A minibinder for an Hpt domain of Pseudotabrizicola

The target, an Hpt domain-containing protein from Pseudotabrizicola, shown here as what may be one domain of it: MIDWQIANDLKQAIGPEVFEEVVTVFFQETDSTLNRLLGATTADAMKSELHFMKGSALNLGFSDLAQICQRLESRAEAGESDLPLAQVKTIYSASQDEFSRRRAEMIA

The starting design, a 70-residue minibinder: MEIEKTFLQVLKNMLEKEEAEEAQKKADKVKDPEGLLKLVKKIMLEKAPPGKMREIIVEAIDKRIKELRQ

This is the structural model for those sequences.
């Protein structure tokens, strides 16, 4: 669900305080992107939001989120607009819960 | 582990497979920690998604470069 080695690499590189800032920004930006994605009506708009979300997810090791975004982005690029976008929300919510539960282990 | 190699791995995690492999090849030619951090910063600014997350990480790289110069 989450590749914790990626998250730990980032934390080690930038330090715990800056890491927490990045996590906060990630959730804020991803919440906004998800809202735009769920309201998108064209394949082109969906592609753009999915592409951005994929990139952000990879920075923190949200591998399941990045994977669904990549799959749906490919379908949107092919012109499909009837996409199961609710799956993105479901995977994101599950990943947020997993991250929150194990976050303290990374700090300790 | 050397912090500059950790920043390289962070960059590679942001990139598509081919771009990450190319970044690694360029990094293999760099011998000094400051030079490696500068390369990582350059590629991150060129390839990573623009936004506040990138800005924060780039600032952390700049801070590390200043620390190496002490």
């Amino acid at each position: 669900m989450i590749d914790w080695q990626i998250a730990n690499d980032l934390k080690q590189a930038i330090g715990p305080e800056v890491f927490e800032e990045v996590v906060t920004v990630f959730f804020q930006e991803t919440d906004s992107t998800l809202n735009r994605l769920l309201g998108a009506t064209t394949a082109d708009a969906m592609k753009s939001e999915l592409h951005f979300m994929k990139g952000s997810a990879l920075n923190l090791g949200f591998s399941d989120l990045a994977q669904i975004c990549q799959r749906l982005e490919s379908r949107a690029e092919a012109g499909e607009s009837d996409l199961p976008l609710a799956q993105v929300k479901t995977i994101y919510s599950a990943s947020q819960d997993e991250f929150s539960r194990r976050r303290a282990e990374m700090i300790a | 582990m050397e912090i500059e190699k950790t920043f390289l791995q962070v960059l590679k995690n942001m990139l598509e497979k081919e771009e990450a492999e190319e970044a690694q090849k360029k990094a293999d030619k760099v011998k000094d920690p400051e030079g490696l951090l500068k390369l990582v910063k350059k590629i991150m600014l060129e390839k990573a998604p623009p936004g506040k997350m990138r800005e924060i990480i780039v600032e952390a790289i700049d801070k590390r470069i200043k620390e190496l110069r002490q």

The site lies across the target's helices, where nonpolar Leu10, Ala13, Ile14, Val22 and Val25 sit near polar Glu21, Glu29, His51 and Asn59. The starting binder meets it mainly with helix 1 (Ile3, Thr6, Phe7, Val10, Asn13 and Met14) and helix 4 (Lys52, Met53, Ile56, Ile57 and Ala60). All structures and effects on binding described here are computed, not measured. Each candidate is made from the running best, initially the starting design, and compared with it.

The first candidate changes asparagine 13 to glutamine, and is predicted to be harmful. The longer amide leaves the target's Ile6 for its Leu58. Meanwhile the binder's Val10 loses the target's Asp9 and Leu10, and the binder's Met53 loses the target's Asn59. These losses may outweigh a new contact between the binder's Glu16 and the target's His51.

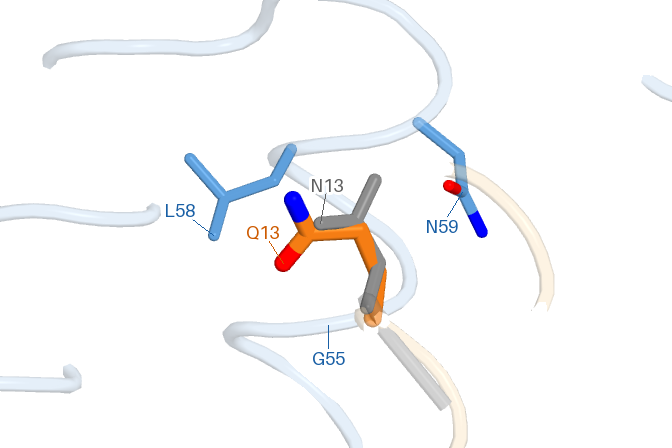
Asparagine 13 to glutamine near the target's Gly55, Leu58 and Asn59, with the old binder laid onto the new pose, the old side chain gray, the new one orange and target residues blue. Only one of the repeated predictions is pictured each time, with dashes for its possible hydrogen bonds; some don't hold up in repeat predictions, and the text doesn't count them.

Changing lysine 52 to glutamate is predicted to be harmless. Either side chain rests against the target's Val25. The glutamate adds a backbone hydrogen bond with the target's Glu29 but also brings like charges together, and the two effects may cancel. Lysine stays.

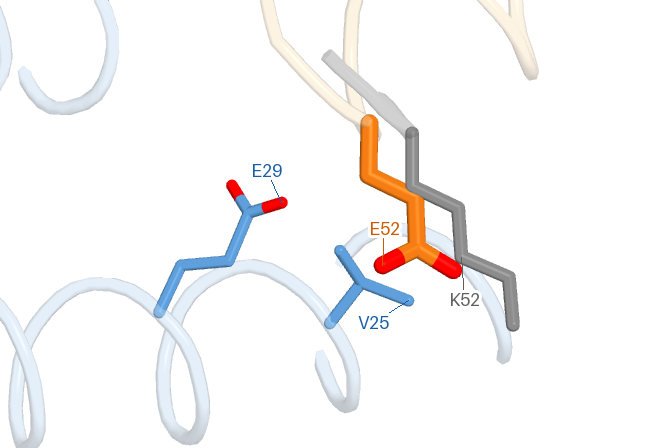
Lysine 52 to glutamate, with the target's Val25 and Glu29.

Lysine 52 to tyrosine has a harmful predicted effect. The ring keeps the target's Val25 and reaches its Phe26 and Glu29. However, the binder's Met53 trades the target's Phe26 for Leu10, while the binder's Phe7 and Ile56 lose the target's Ile14 and Glu21, respectively. The ring seems to win its contacts at the expense of the surrounding fit.

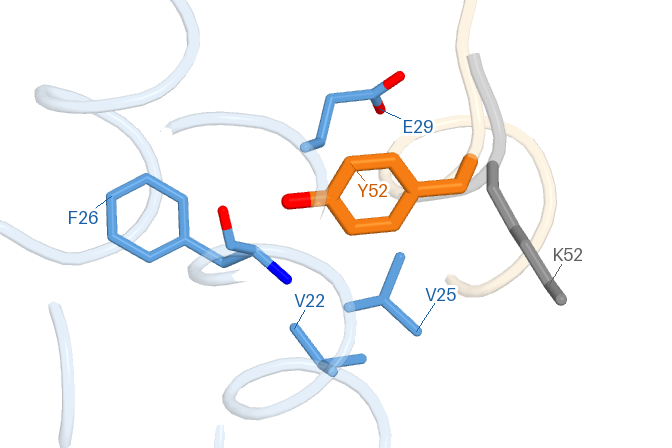
Lysine 52 to tyrosine, with the target's Val22, Val25, Phe26 and Glu29.

Together, valine 10 to isoleucine and proline 50 to arginine are predicted to be helpful, and this candidate becomes the running best. The pose shifts. Where valine met the target's Asp9 and Leu10, isoleucine meets its Leu10 and Asn59. The binder's Asn13 leaves the target's Ile6 to lie against Leu58 and hydrogen-bond to Asn59, which the binder's Met14 and Met53 relinquish. The proline only grazed the target's Phe52, and the arginine finds no lasting partner. A better seating of helix 1 is a plausible explanation, but neither substitution can be credited alone.

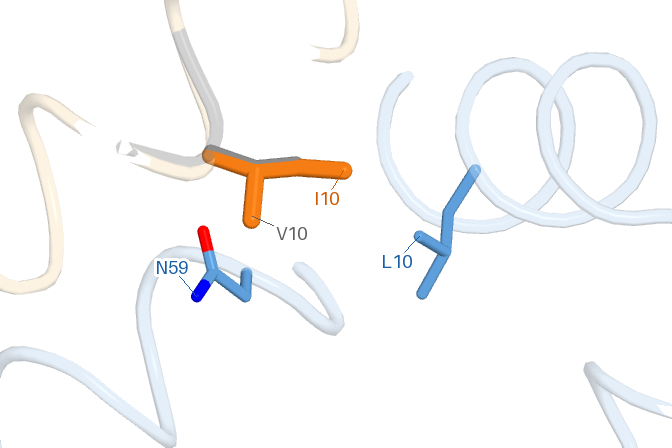
Valine 10 to isoleucine, with the target's Leu10 and Asn59 and the old binder laid onto the new pose.

Leucine 15 to tryptophan with glutamate 16 to arginine is predicted to be harmful. The leucine brushed the target's His51, whereas the tryptophan settles against nothing. The glutamate hydrogen-bonded to that histidine, though it lay near the target's similarly charged Glu73. The arginine gives up the histidine and approaches another like charge, the target's Lys47. The binder's Arg50 gains a salt bridge to the target's Glu49, apparently too little to compensate.

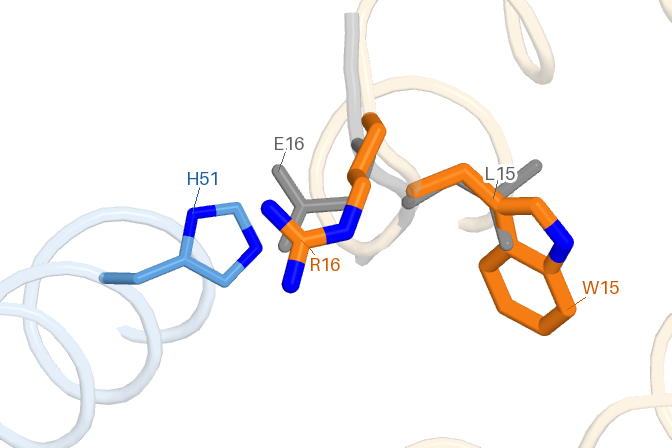
Leucine 15 to tryptophan and glutamate 16 to arginine, with the target's His51.

Alanine 48 to lysine is predicted to be very helpful, and joins the running best. Neither residue at this loop position holds any contact with the target. Nearby, the binder's Arg50 now lies against the target's Phe52 and forms a salt bridge to its Glu49, despite approaching its Arg36. The binder's Lys52 and Met53 lose the target's Val25, and Met53 also loses Phe26. The lysine may act indirectly through the loop's conformation. Yet the same Arg50 contacts appeared in the previous candidate, so they do not by themselves explain so large a gain.

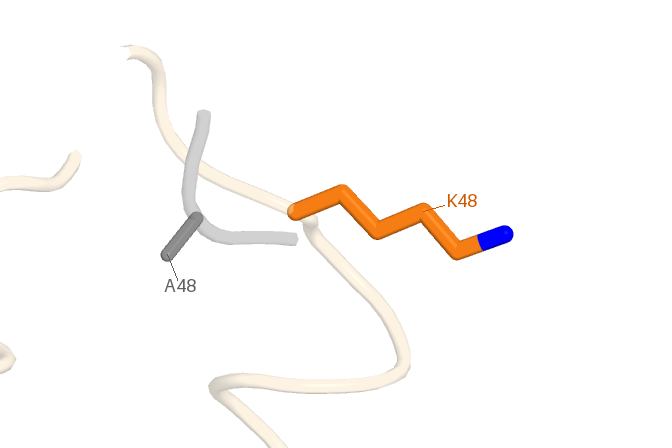
Alanine 48 to lysine, with the old binder laid onto the new pose and no target residue close enough to draw.

For isoleucine 10 to valine combined with glutamate 55 to lysine, the predicted effect is very harmful. Position 55 stays clear of the target either way. The valine returns to the target's Asp9 and Leu10, and the binder's Asn13 falls back to the target's Ile6, abandoning Leu58 and the hydrogen bond to Asn59. This return to the starting arrangement suggests that isoleucine's extra carbon helps seat helix 1, although the charge reversal could share the blame.

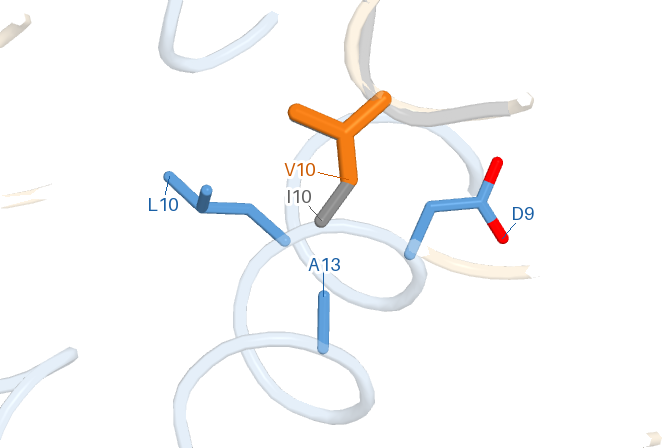
Isoleucine 10 to valine, with the target's Asp9, Leu10 and Ala13.

Lysine 63 to glutamate is predicted to be harmless. This helix 4 position does not engage the target with either charge, which probably explains the indifference. The running best is unchanged.

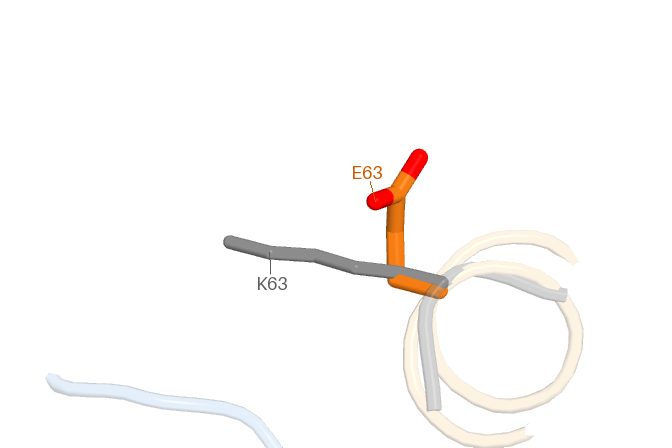
Lysine 63 to glutamate, with no target residue close enough to draw.

Glycine 51 to isoleucine and lysine 52 to isoleucine make a pair predicted to be harmful. The glycine skimmed the target's Glu29 and Phe52, while its replacement has no stable contact. Position 52 exchanges a backbone hydrogen bond with the target's Glu29 for packing against its Val25, Phe26, Glu29 and Phe52. But the binder's Ile56 loses the target's Glu21 and Val22, and the binder's Met53 loses the target's Asn59. As with tyrosine, broader contact at 52 accompanies losses along helix 4. Removing a flexible loop glycine may also matter.

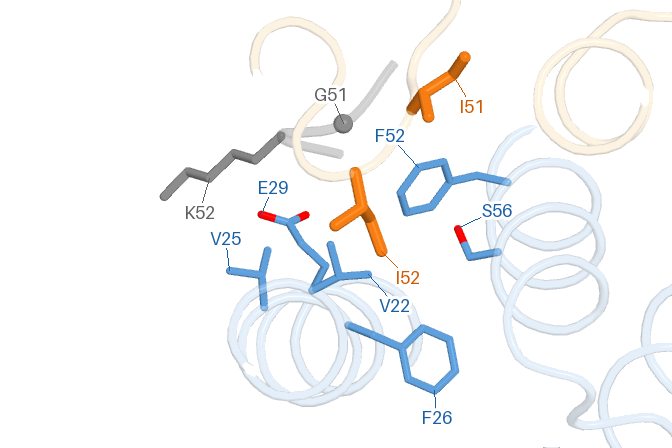
Glycine 51 and lysine 52 each to isoleucine, with the target's Val22, Val25, Phe26, Glu29, Phe52 and Ser56.

On helix 2, lysine 26 to leucine is predicted to be harmless. Neither side chain engages the target, so the added hydrophobic surface presumably has nothing to bind. It is not kept.

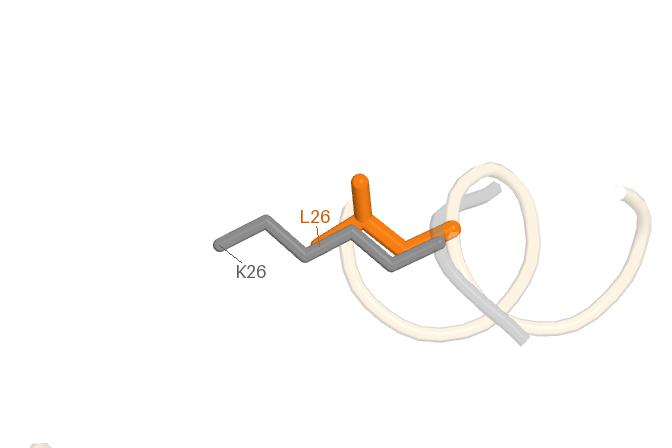
Lysine 26 to leucine, with no target residue close enough to draw.

Glutamate 16 to leucine is expected to be harmless. Both residues lean on the target's His51, which suggests that this contact does not need a negative charge. The running best retains glutamate.

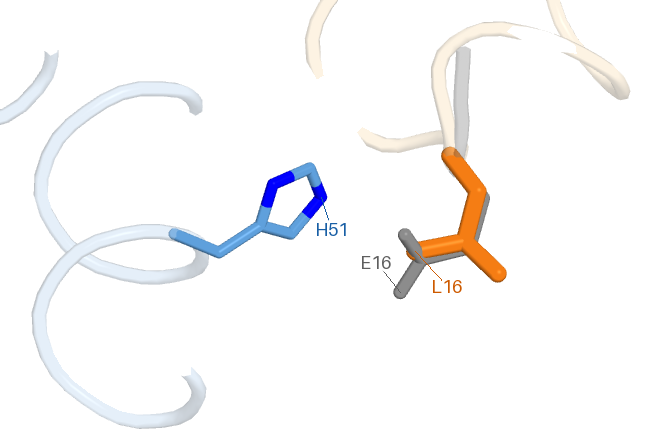
Glutamate 16 to leucine, with the target's His51.

A candidate carrying isoleucine 10 to lysine and isoleucine 56 to arginine is predicted to be harmful. The lysine keeps the target's Leu10 and Asn59 and adds a hydrogen bond to the latter's backbone. The arginine forms a salt bridge with the target's Glu21 and keeps Val22 but loses Val25, while the binder's Glu59 nears the like charge of that same Glu21. Charged groups are costly to strip of water, and the new polar bonds may not repay that cost on these largely nonpolar patches.

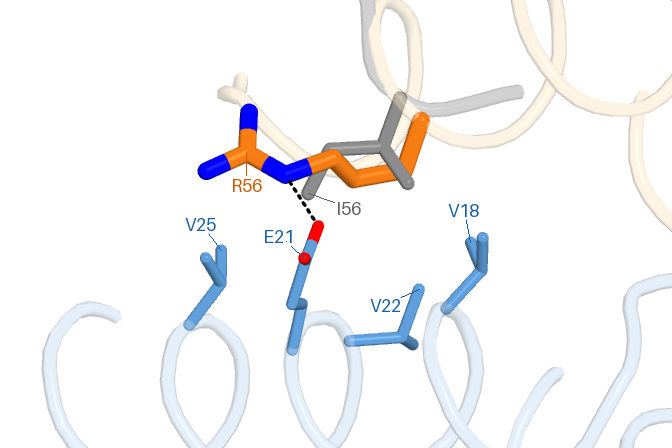
Isoleucine 56 to arginine, with the target's Val18, Glu21, Val22 and Val25.

Asparagine 13 to aspartate, on its own, is predicted to be harmful. The aspartate still touches the target's Leu58 but loses both the packing and the hydrogen bond with its Asn59, from which the binder's Ile10 also parts. A carboxylate matches the amide's size but cannot donate a hydrogen bond. Given the glutamine result, both length and neutral amide chemistry appear to count here.

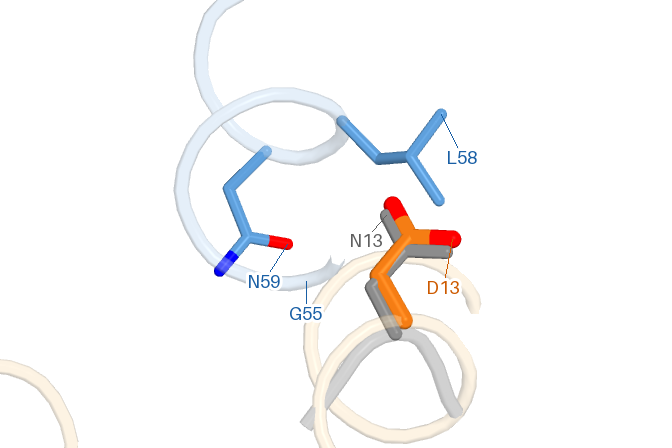
Asparagine 13 to aspartate, with the target's Gly55, Leu58 and Asn59.

The prediction for methionine 14 to histidine with isoleucine 56 to tyrosine is a harmful effect. The histidine hydrogen-bonds to the target's Asn59, which methionine scarcely reached. The tyrosine keeps the target's Glu21, Val22 and Val25, adds Val18 and hydrogen-bonds to Glu21. The binder's Asn13 no longer lies against the target's Asn59, perhaps through competition with the histidine, but the mostly richer contacts offer no clear explanation.

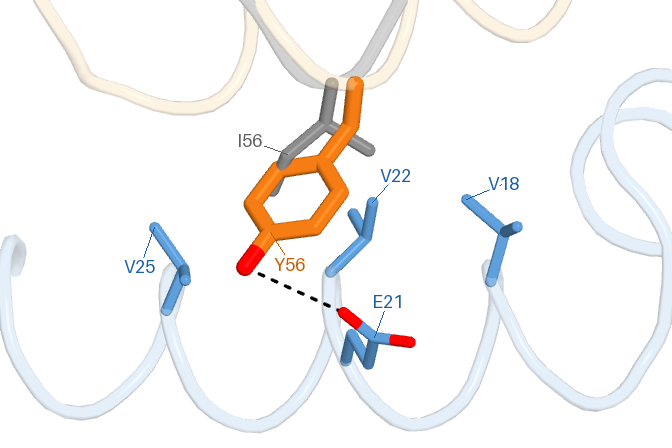
Isoleucine 56 to tyrosine, with the target's Val18, Glu21, Val22 and Val25.

Isoleucine 3 to leucine alongside leucine 15 to serine is predicted to be harmful. Position 3 adds the target's Gln12 to its contact with Ala13, and position 15 remains at the fringe of the target's His51. The binder's Ile56 loses the target's Val22, a possible cause that cannot be traced to either substitution.

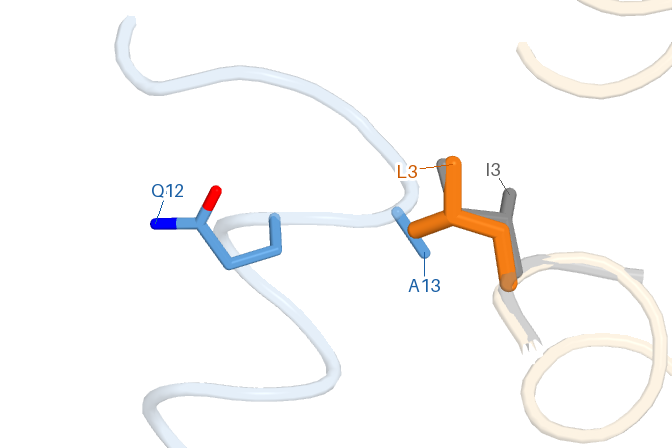
Isoleucine 3 to leucine, with the target's Gln12 and Ala13.

Alanine 60 to leucine is predicted to be harmless. The larger side chain extends from the target's Ile14 to its Val18, but the binder's Phe7 loses the target's Ala13 and the binder's Ile10 loses the target's Leu10. Gains and losses may balance, and alanine stays.

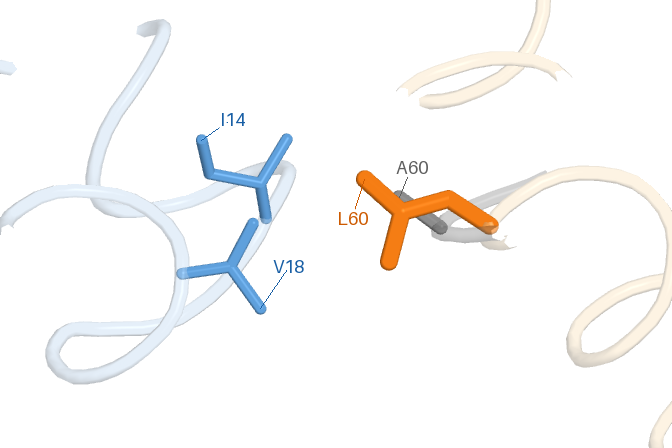
Alanine 60 to leucine, with the target's Ile14 and Val18.

With alanine 60 to glutamate, the predicted effect is harmless. Glutamate also spans the target's Ile14 and Val18, so this position seems to accept size and charge without rewarding either. The substitution is not carried forward.

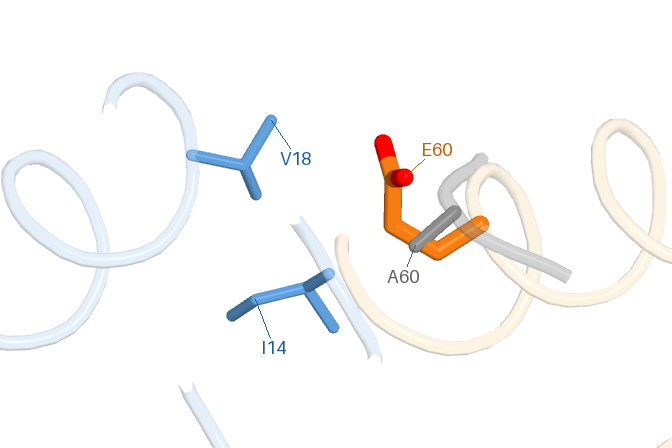
Alanine 60 to glutamate, with the target's Ile14 and Val18.

The best design overall carries valine 10 to isoleucine, alanine 48 to lysine and proline 50 to arginine. It is predicted to bind far better than the start, and its interface is modelled with confidence.

Its sequence is: MEIEKTFLQILKNMLEKEEAEEAQKKADKVKDPEGLLKLVKKIMLEKKPRGKMREIIVEAIDKRIKELRQ

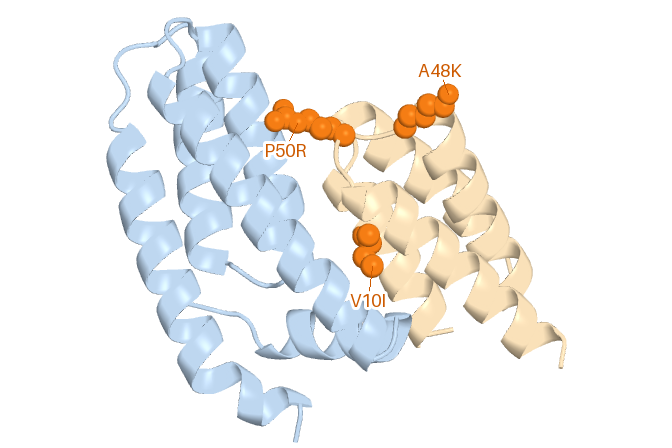
The final complex, with the target pale blue, the binder pale orange and the side chains that differ from the start as orange spheres.

Against this target, the predictions favor a helix 1 that lays Ile3, Thr6 and Phe7 over the target's Ala13, with Phe7 also reaching the target's Ile14. They favor isoleucine at binder position 10, spanning the target's Leu10 and Asn59, and asparagine at 13, whose short, neutral amide hydrogen-bonds to that Asn59. On helix 4, the favored design has Met53 against the target's Asn59 and an aliphatic Ile56 across the target's Glu21, Val22 and Val25. In the loop it has Arg50 beside the target's Glu49 and Phe52, and Lys48, the only substitution predicted to help on its own, although it makes no steady contact.

Binder positions 16, 26, 60 and 63 each tolerate a change of chemistry without predicted gain, as does 52 for glutamate. The predictions disfavor glutamine or aspartate at 13 and tyrosine at 52. On the weaker evidence of paired substitutions, they also disfavor valine or lysine at 10, arginine or tyrosine at 56, and isoleucines at 51 and 52. An added contact or hydrogen bond is no assurance of better predicted binding, particularly when the contacts around it give way.